# Nanobody mutations against a protein-L-isoaspartate O-methyltransferase

An exposed β-strand offers backbone hydrogen bonds, but a partner must line up with them while also accommodating the side chains around them. On this bacterial protein-L-isoaspartate O-methyltransferase, those side chains mix aromatic and aliphatic surfaces with positively charged arginines. All structures and binding effects here are computed estimates, untested by experiment.

Target sequence: MTGEGGRRPDPLERADDVAQAMRDLDRRAFLPPDQRPHAHEDRPLPLGHGLTCSQPSTVATMLRRLHVPVGARVLDVGSGSGWTTALLARLVGPRGEVLGLELDPGLAQWGAGNLAATRQPWARIEPATPGVLGREVPGGWSRVLVSAAAPRLPDALLRQVADGGRVVLPVRTTLWVVERRGETFVHRRLGSYAFVPLR

Starting nanobody: QVQLQESGGGLVQPGGSLRLSCTASESIFSFYSIGWYRQISGKERELVARIIIRLGKIDYSDSVKGRFTITRDNTKNTVYLQMNSLKRGDTAVYYCNAIRDDGDIIIIIWGQGTQVTVSS

Structure prediction before any mutation:
Amino acid sequence: MTGEGGRRPDPLERADDVAQAMRDLDRRAFLPPDQRPHAHEDRPLPLGHGLTCSQPSTVATMLRRLHVPVGARVLDVGSGSGWTTALLARLVGPRGEVLGLELDPGLAQWGAGNLAATRQPWARIEPATPGVLGREVPGGWSRVLVSAAAPRLPDALLRQVADGGRVVLPVRTTLWVVERRGETFVHRRLGSYAFVPLR
Amino acid sequence: QVQLQESGGGLVQPGGSLRLSCTASESIFSFYSIGWYRQISGKERELVARIIIRLGKIDYSDSVKGRFTITRDNTKNTVYLQMNSLKRGDTAVYYCNAIRDDGDIIIIIWGQGTQVTVSS
Repeated sequence: MTGEGGRRPDPLERADDVAQAMRDLDRRAFLPPDQRPHAHEDRPLPLGHGLTCSQPSTVATMLRRLHVPVGARVLDVGSGSGWTTALLARLVGPRGEVLGLELDPGLAQWGAGNLAATRQPWARIEPATPGVLGREVPGGWSRVLVSAAAPRLPDALLRQVADGGRVVLPVRTTLWVVERRGETFVHRRLGSYAFVPLR
Repeated sequence: QVQLQESGGGLVQPGGSLRLSCTASESIFSFYSIGWYRQISGKERELVARIIIRLGKIDYSDSVKGRFTITRDNTKNTVYLQMNSLKRGDTAVYYCNAIRDDGDIIIIIWGQGTQVTVSS
């Protein structure tokens, strides 16, 4: 039963999909006009409002470690300009679902416009509810990406993850992968990174 | 997988006592910490009491200090929470929690919870 009959793709086989998604959905389209000449630079770029569009190499690492299956139901916390939401939409494909949440309402509206231009209607961006991390859904999220640093491991968000699901999130300066296995949550450190604080 | 099984919850009057038990499916010595959290309706889970195994250190939340005592029986892989002088505000689902810390891998394990209701 397990493995052969329902085998998931090897994570390395999915790594090419991340590179392809980032080629198809260049960061340039998700930047303000004054930042677009810098789109190829491997660093965070300002979006205004004290926020940034994430560094490409960091985004690639996060997406590769998230292991996004085709058809997955994915939550993107801190969707920002909509770039990661658009990339996730490409990875899950039209049978999947992506919800981006952004606390800043103006940024959420702008990001939703950027996302709409990619013609991936299975993905959307909505304003986050202040004081509420994530969004509860029946059965939970298969994958959660978090692009802003939490002060501690956020139990409430992790419990929104489906059984067998996976989260990539920063806590302070450390990037983590968390896997849910029933009531057990396995956390693996990936390294030190800089992120804006999760509010 | 490590399993945590709680028992001992129930209905009790204000001022009463209860003793919760949590039995682990493996040796408590394999954990970094083991203890109790609770979830009051409408709120996030909060620490009640825990034992940091290597240090022998016990942490209590301020709200339960002097009223609750955590102890362990290593031969039964069990921790106990003795809850005395219970108040209506102690009504919650109580969860056993264990953490295994292997440097780059941290495993957080929860029980299914046991209801404690303090009501006259």

Numbering is sequential along each chain, with no antibody scheme applied. Positions up to 120 below belong to the binder, and higher ones to the target.

The binder's third hypervariable loop, CDR3, runs along the target strand. Binder residues Asp104, Ile106, Ile108 and framework Trp110 make backbone hydrogen bonds with target Arg189, His187, Phe185 and Glu183, respectively. Between them, Ile105 rests on target Arg188 and Ile107 on Val186. Each candidate is built from the best design so far and compared with it.

## p.Ile34Val, p.Asp104Glu and p.Ile108Ser

With these three mutations, the modelled complex seems far more loosely bound. No reliable pose remains to show Asp104's bond to target Arg189 or Ile108's contacts with Phe185 and His187. Ile34, in CDR1, has no steady target contact to lose. The effects cannot be separated, and the starting design stays.

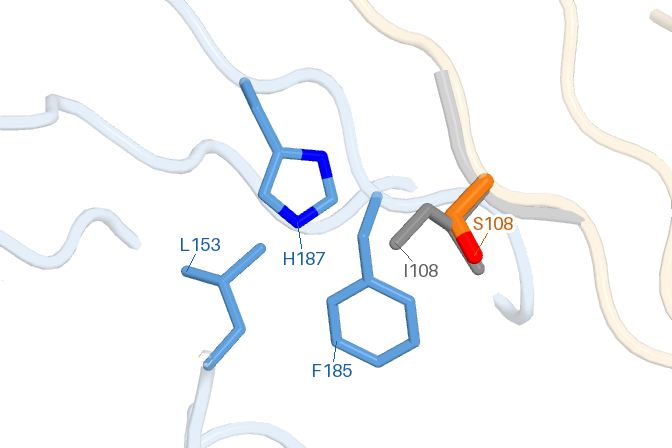
Close-up of p.Ile108Ser near target Leu153, Phe185 and His187, with the old side chain gray, the new one orange and target residues blue. Throughout, dashed lines are the polar contacts of just the one model drawn; a bond that most other predictions lack is treated as absent in the text.

## p.Ile108Ser

Taken alone, p.Ile108Ser is predicted to bind far less tightly than the starting design. Isoleucine lies against target His187, whereas small, polar serine leaves the binder without a dependable placement. In this background, that nonpolar contact probably helps seat the loop.

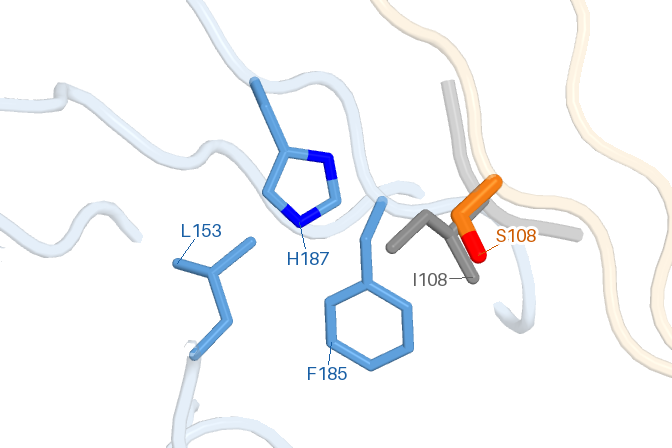
Position 108 with p.Ile108Ser, beside target Leu153, Phe185 and His187.

## p.Leu55Ser

The predicted verdict on p.Leu55Ser is a gain, and it is carried forward. Neither residue at this CDR2 position steadily touches the target, and binder Gly103 loses a backbone bond to Arg189, so the mutated site's contacts do not explain the gain. In this design, binder Asp104 forms a salt bridge with target Arg189, and Ile109 rests on Thr184.

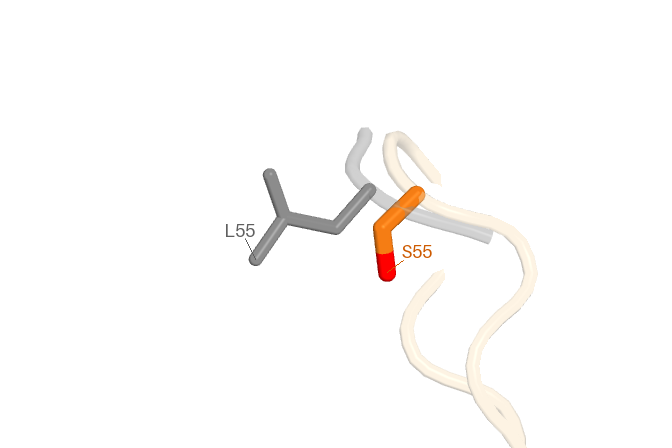
The p.Leu55Ser site, with no target residue close enough to draw.

## p.Asp104His, p.Ile105Leu and p.Ile107Val

This variant is expected to lose much of its affinity. His104 trades the salt bridge and backbone bond with target Arg189 for a hydrogen bond to Arg188. Leu105 touches Val186 as well as Arg188, and Val107 still meets Val186. The nonpolar contacts survive without rescuing the candidate, though no single mutation can be blamed.

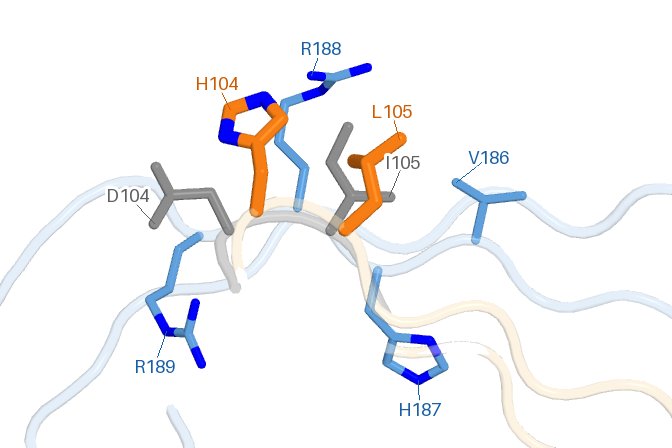
p.Asp104His and p.Ile105Leu beside target Val186, His187, Arg188 and Arg189.

## p.Ile107Pro

In the p.Ile107Pro variant, the binder's predicted hold is far weaker. Isoleucine's contact with target Val186 gives way to an uncertain pose. Proline lacks an amide hydrogen and restricts the backbone, so it probably distorts the pairing strand.

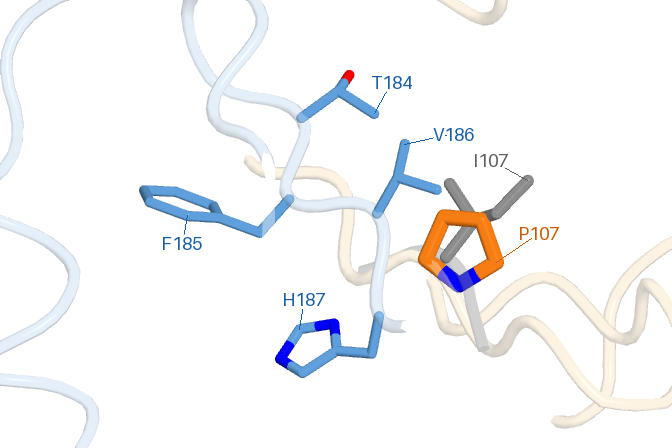
p.Ile107Pro laid onto the earlier pose, along target Thr184 to His187.

## p.Ile106Leu, p.Ile107Thr and p.Ile109Pro

With these mutations, the computed complex seems much looser. The three isoleucines contact target Trp176 and His187, Val186, and Thr184, respectively, but their replacements cannot be placed reliably. Altered shape, added polarity and a proline could each unsettle the strand.

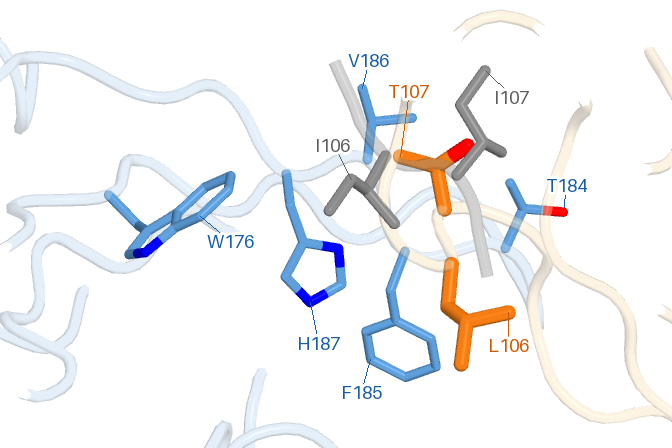
p.Ile106Leu and p.Ile107Thr laid onto the earlier pose, near target Trp176 and Thr184 to His187.

## p.Ile105Thr, p.Ile106Val and p.Ile109Leu

This combination is predicted to bind far less tightly than the best design so far, and it finds no settled pose. Threonine and valine keep isoleucine's strand-friendly β-branching but offer less nonpolar surface to target Arg188 and Trp176. Leucine changes the shape facing Thr184. Branching at 105 and 106 is apparently not enough here.

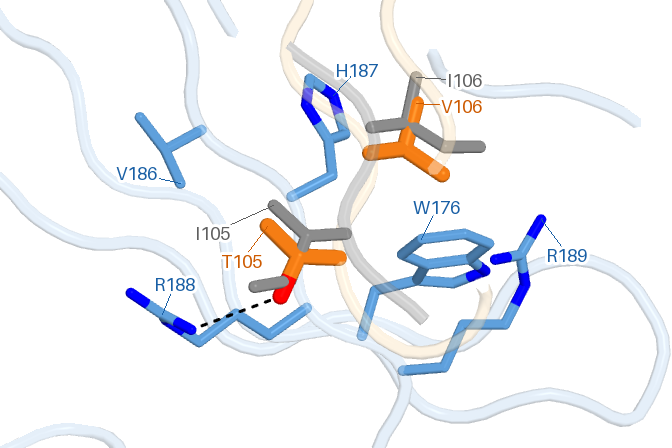
p.Ile106Val and p.Ile105Thr near target Trp176 and Val186 to Arg189.

## p.Ile105Pro, p.Ile106Val and p.Ile107Asn

The predicted verdict on this trio is a large loss. The isoleucines facing target Arg188, Trp176 and Val186 all go, and the model cannot place the binder with confidence. Proline and asparagine both favor strands poorly, which may compound the loss of nonpolar surface.

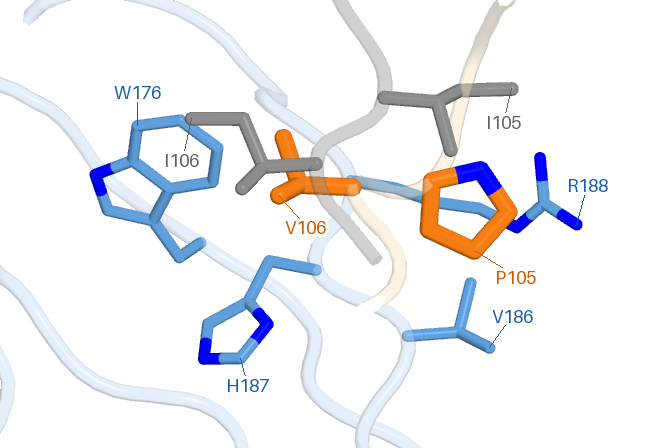
p.Ile106Val and p.Ile105Pro laid onto the earlier pose, near target Trp176 and Val186 to Arg188.

## p.Ile108Ser on the Ser55 design

Here p.Ile108Ser is expected to lose a great deal of affinity. Serine keeps the backbone bond to target Phe185 but gives up the side-chain contact with His187. Binder Asp104 also loses its salt bridge to Arg189, suggesting that the disturbance spreads along the loop.

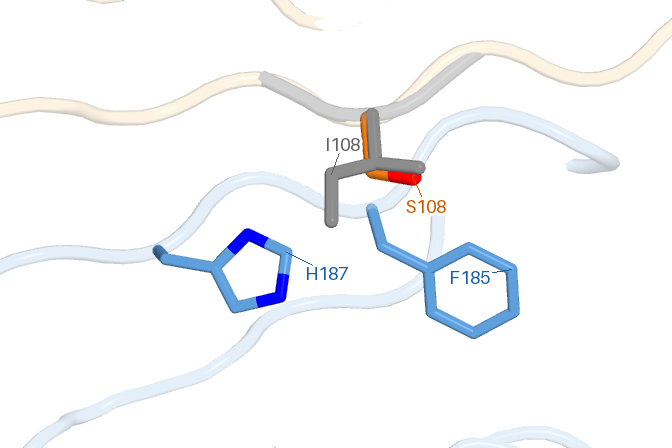
p.Ile108Ser beside target Phe185 and His187.

## p.Asp104Tyr, p.Ile107Leu and p.Ile108Val

In this variant, the modelled hold on the target is far weaker. Val108 preserves the contacts with target Phe185 and His187, and Leu107 reaches Thr184 as well as Val186. Bulky Tyr104 abandons both links to Arg189 and only grazes His187. That is the most visible change, but it is not isolated.

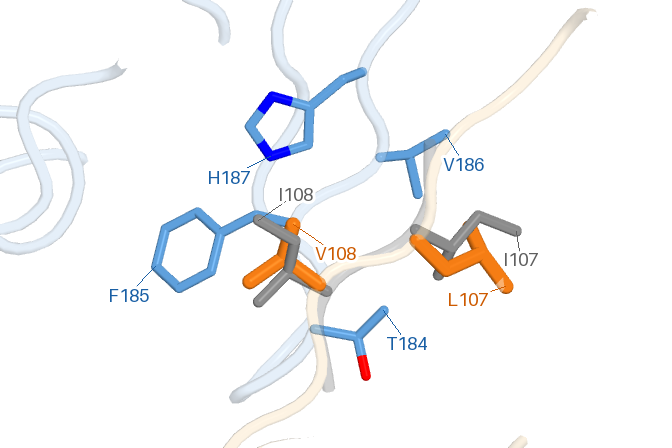
p.Ile108Val and p.Ile107Leu along target Thr184 to His187.

## p.Gly103Ser, p.Ile105Phe and p.Ile108Leu

With these mutations, the predicted complex seems far looser, and its pose is unreliable. Gly103, which only brushes target Arg189, loses flexibility as serine, while the side chains facing Arg188 and His187 change shape. Keeping 105 and 108 hydrophobic does not suffice in this combination.

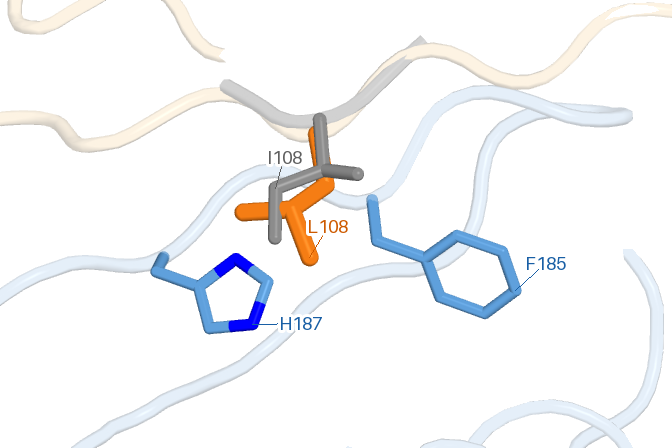
p.Ile108Leu next to target Phe185 and His187.

## p.Arg54Lys, p.Asp104Glu and p.Ile109Ser

This variant may well bind more tightly, by prediction, and it becomes the best design so far. Ser109 replaces a nonpolar contact with a hydrogen bond to target Thr184, a plausible match of two hydroxyl-bearing residues. Glu104 loses both links to Arg189 and only skims His187 to Arg189, while binder Gly103 regains its backbone bond to Arg189. Position 54, in CDR2, stays off the interface. The credit is shared, but the salt bridge is evidently dispensable here.

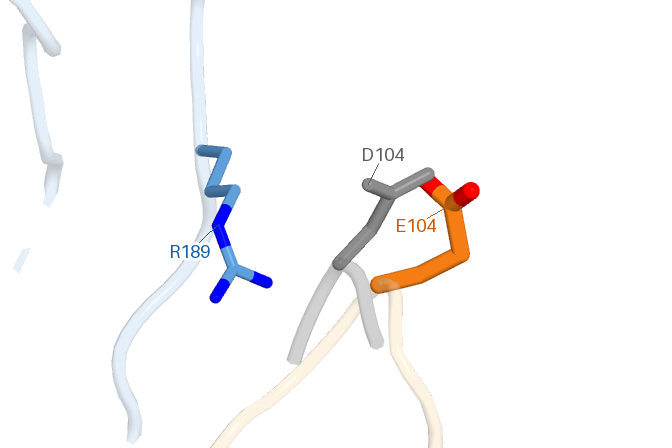
p.Asp104Glu near target Arg189.

## p.Ile52Glu

The predicted verdict on p.Ile52Glu is neutral, and it is not kept. Neither residue at this CDR2 position steadily contacts the target, which may be why the added charge matters little.

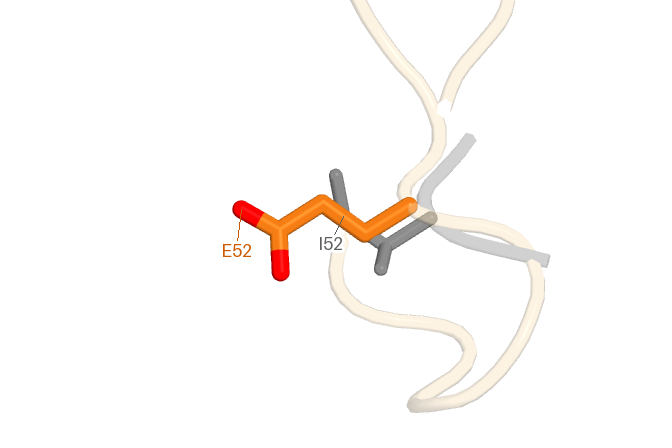
The p.Ile52Glu site, with no target residue near enough to show.

## p.Ser109Arg

The p.Ser109Arg variant is expected to lose affinity. Arginine lies against target Thr184 but loses serine's hydrogen bond to it. A short polar side chain seems to suit this spot better than a long, charged one.

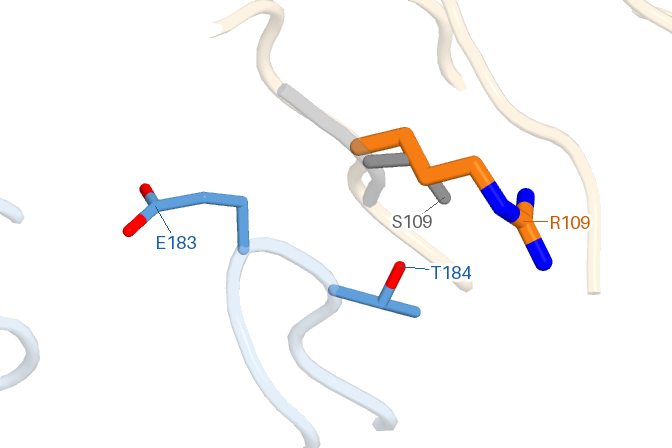
p.Ser109Arg beside target Glu183 and Thr184.

## p.Tyr32Asn, p.Ile52Glu and p.Ile108Ser

In this variant, the binder's predicted hold is stronger, and all three mutations are carried forward. Positions 32, in CDR1, and 52 have no steady target contact before or after. Ser108 keeps the backbone bond to target Phe185 and loses the His187 contact, as in its earlier failure on the Ser55 design. The contacts do not explain the reversal, but the cost of serine apparently depends on the rest of the binder.

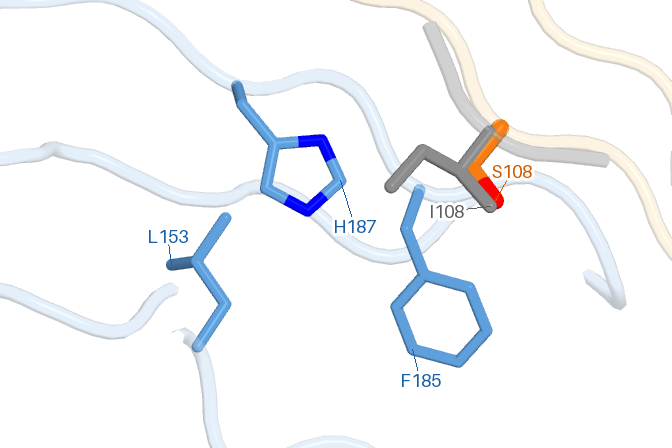
p.Ile108Ser among target Leu153, Phe185 and His187.

## p.Ile107Gln, p.Ser108Thr and p.Ser109Lys

With these mutations, the modelled complex seems far more loosely bound and has no trustworthy pose. Glutamine puts a polar group opposite target Val186, threonine adds bulk at the residue bonded to Phe185, and lysine removes the hydroxyl that suits Thr184. Any of these could contribute.

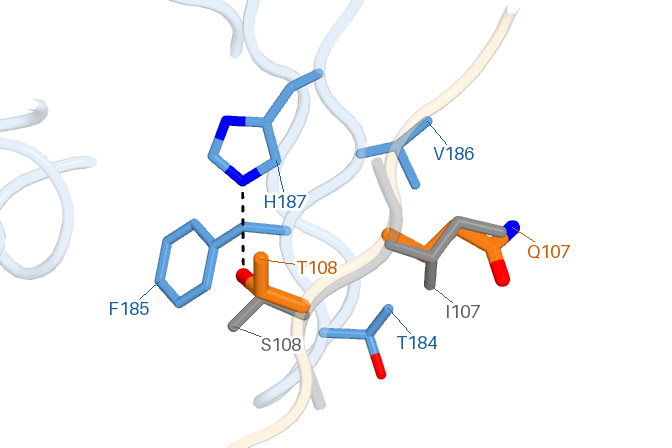
p.Ser108Thr and p.Ile107Gln along target Thr184 to His187.

## p.Phe29Ser

Taken alone, p.Phe29Ser is predicted to bind about as tightly as the best design so far, and it is not kept. This CDR1 position makes no steady target contact with either side chain.

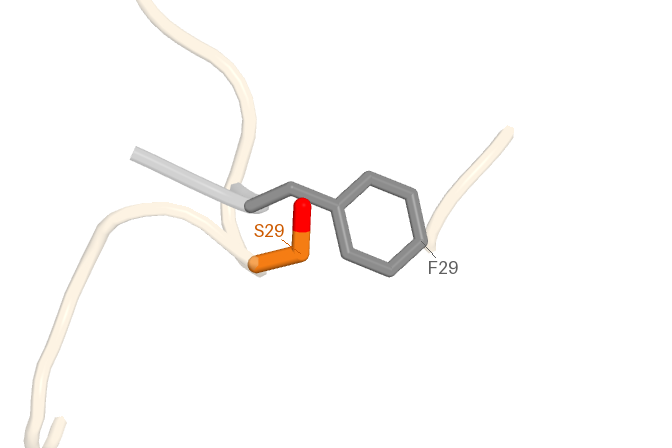
The p.Phe29Ser site, with no target residue within drawing range.

## p.Ile106Asp

The predicted verdict on p.Ile106Asp is a large loss. Isoleucine lies against target Trp176 and His187 while its backbone bonds to His187, and with aspartate no clear pose remains. A short, charged side chain probably covers these rings poorly and is costly to shield from water.

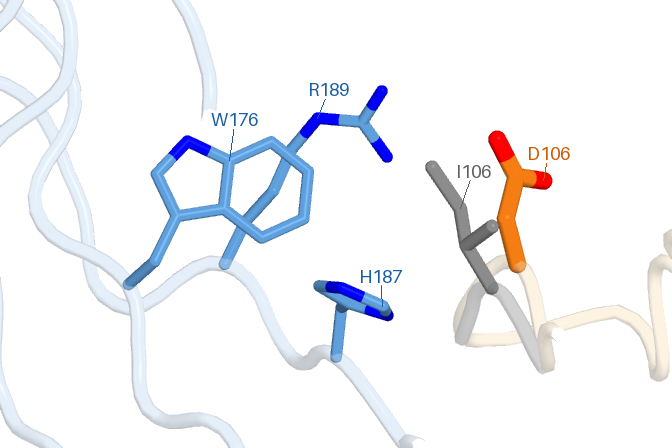
p.Ile106Asp laid onto the earlier pose, near target Trp176, His187 and Arg189.

## The final design

The overall best carries p.Tyr32Asn, p.Ile52Glu, p.Arg54Lys, p.Leu55Ser, p.Asp104Glu, p.Ile108Ser and p.Ile109Ser. It is predicted to bind far better than the start, with a confidently modelled interface.

Final nanobody: QVQLQESGGGLVQPGGSLRLSCTASESIFSFNSIGWYRQISGKERELVARIEIKSGKIDYSDSVKGRFTITRDNTKNTVYLQMNSLKRGDTAVYYCNAIRDDGEIIISSWGQGTQVTVSS

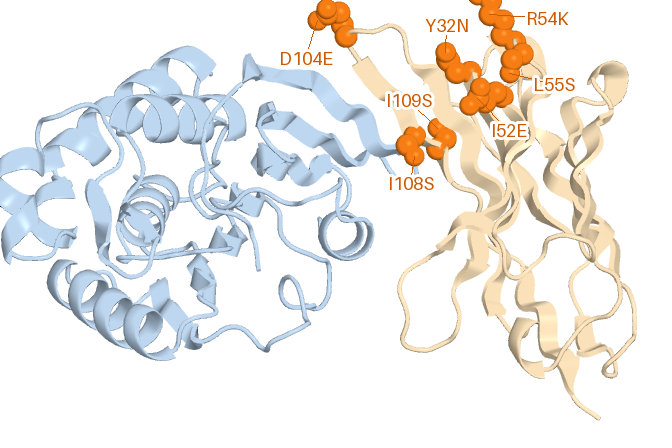
The final complex, with the target pale blue, the binder pale orange and the changed side chains as orange spheres.

## What this target wants from a binder

The predictions favor an extended CDR3 whose backbone bonds to the target strand: Gly103 to Arg189, Ile106 to His187, Ser108 to Phe185, and the adjoining Trp110 to Glu183. Trp110 also lies against Phe185. At the margins, binder Gln1 touches target Arg181 and bonds to Thr184, and Arg45 meets Arg159 despite their like charges.

Isoleucine is favored at binder positions 105 to 107, against target Arg188, Trp176 and His187, and Val186. Every candidate that alters this stretch fares far worse, although only p.Ile106Asp and p.Ile107Pro are isolated. Position 109 favors a small hydrogen-bonding residue over arginine. Position 104 is acidic in every retained design but needs no salt bridge, and 108 accepts serine only in the later background.

The predictions argue against proline in the pairing strand and against charge at 106. Mutations away from the interface can matter too, so each is best judged in the design that will carry it.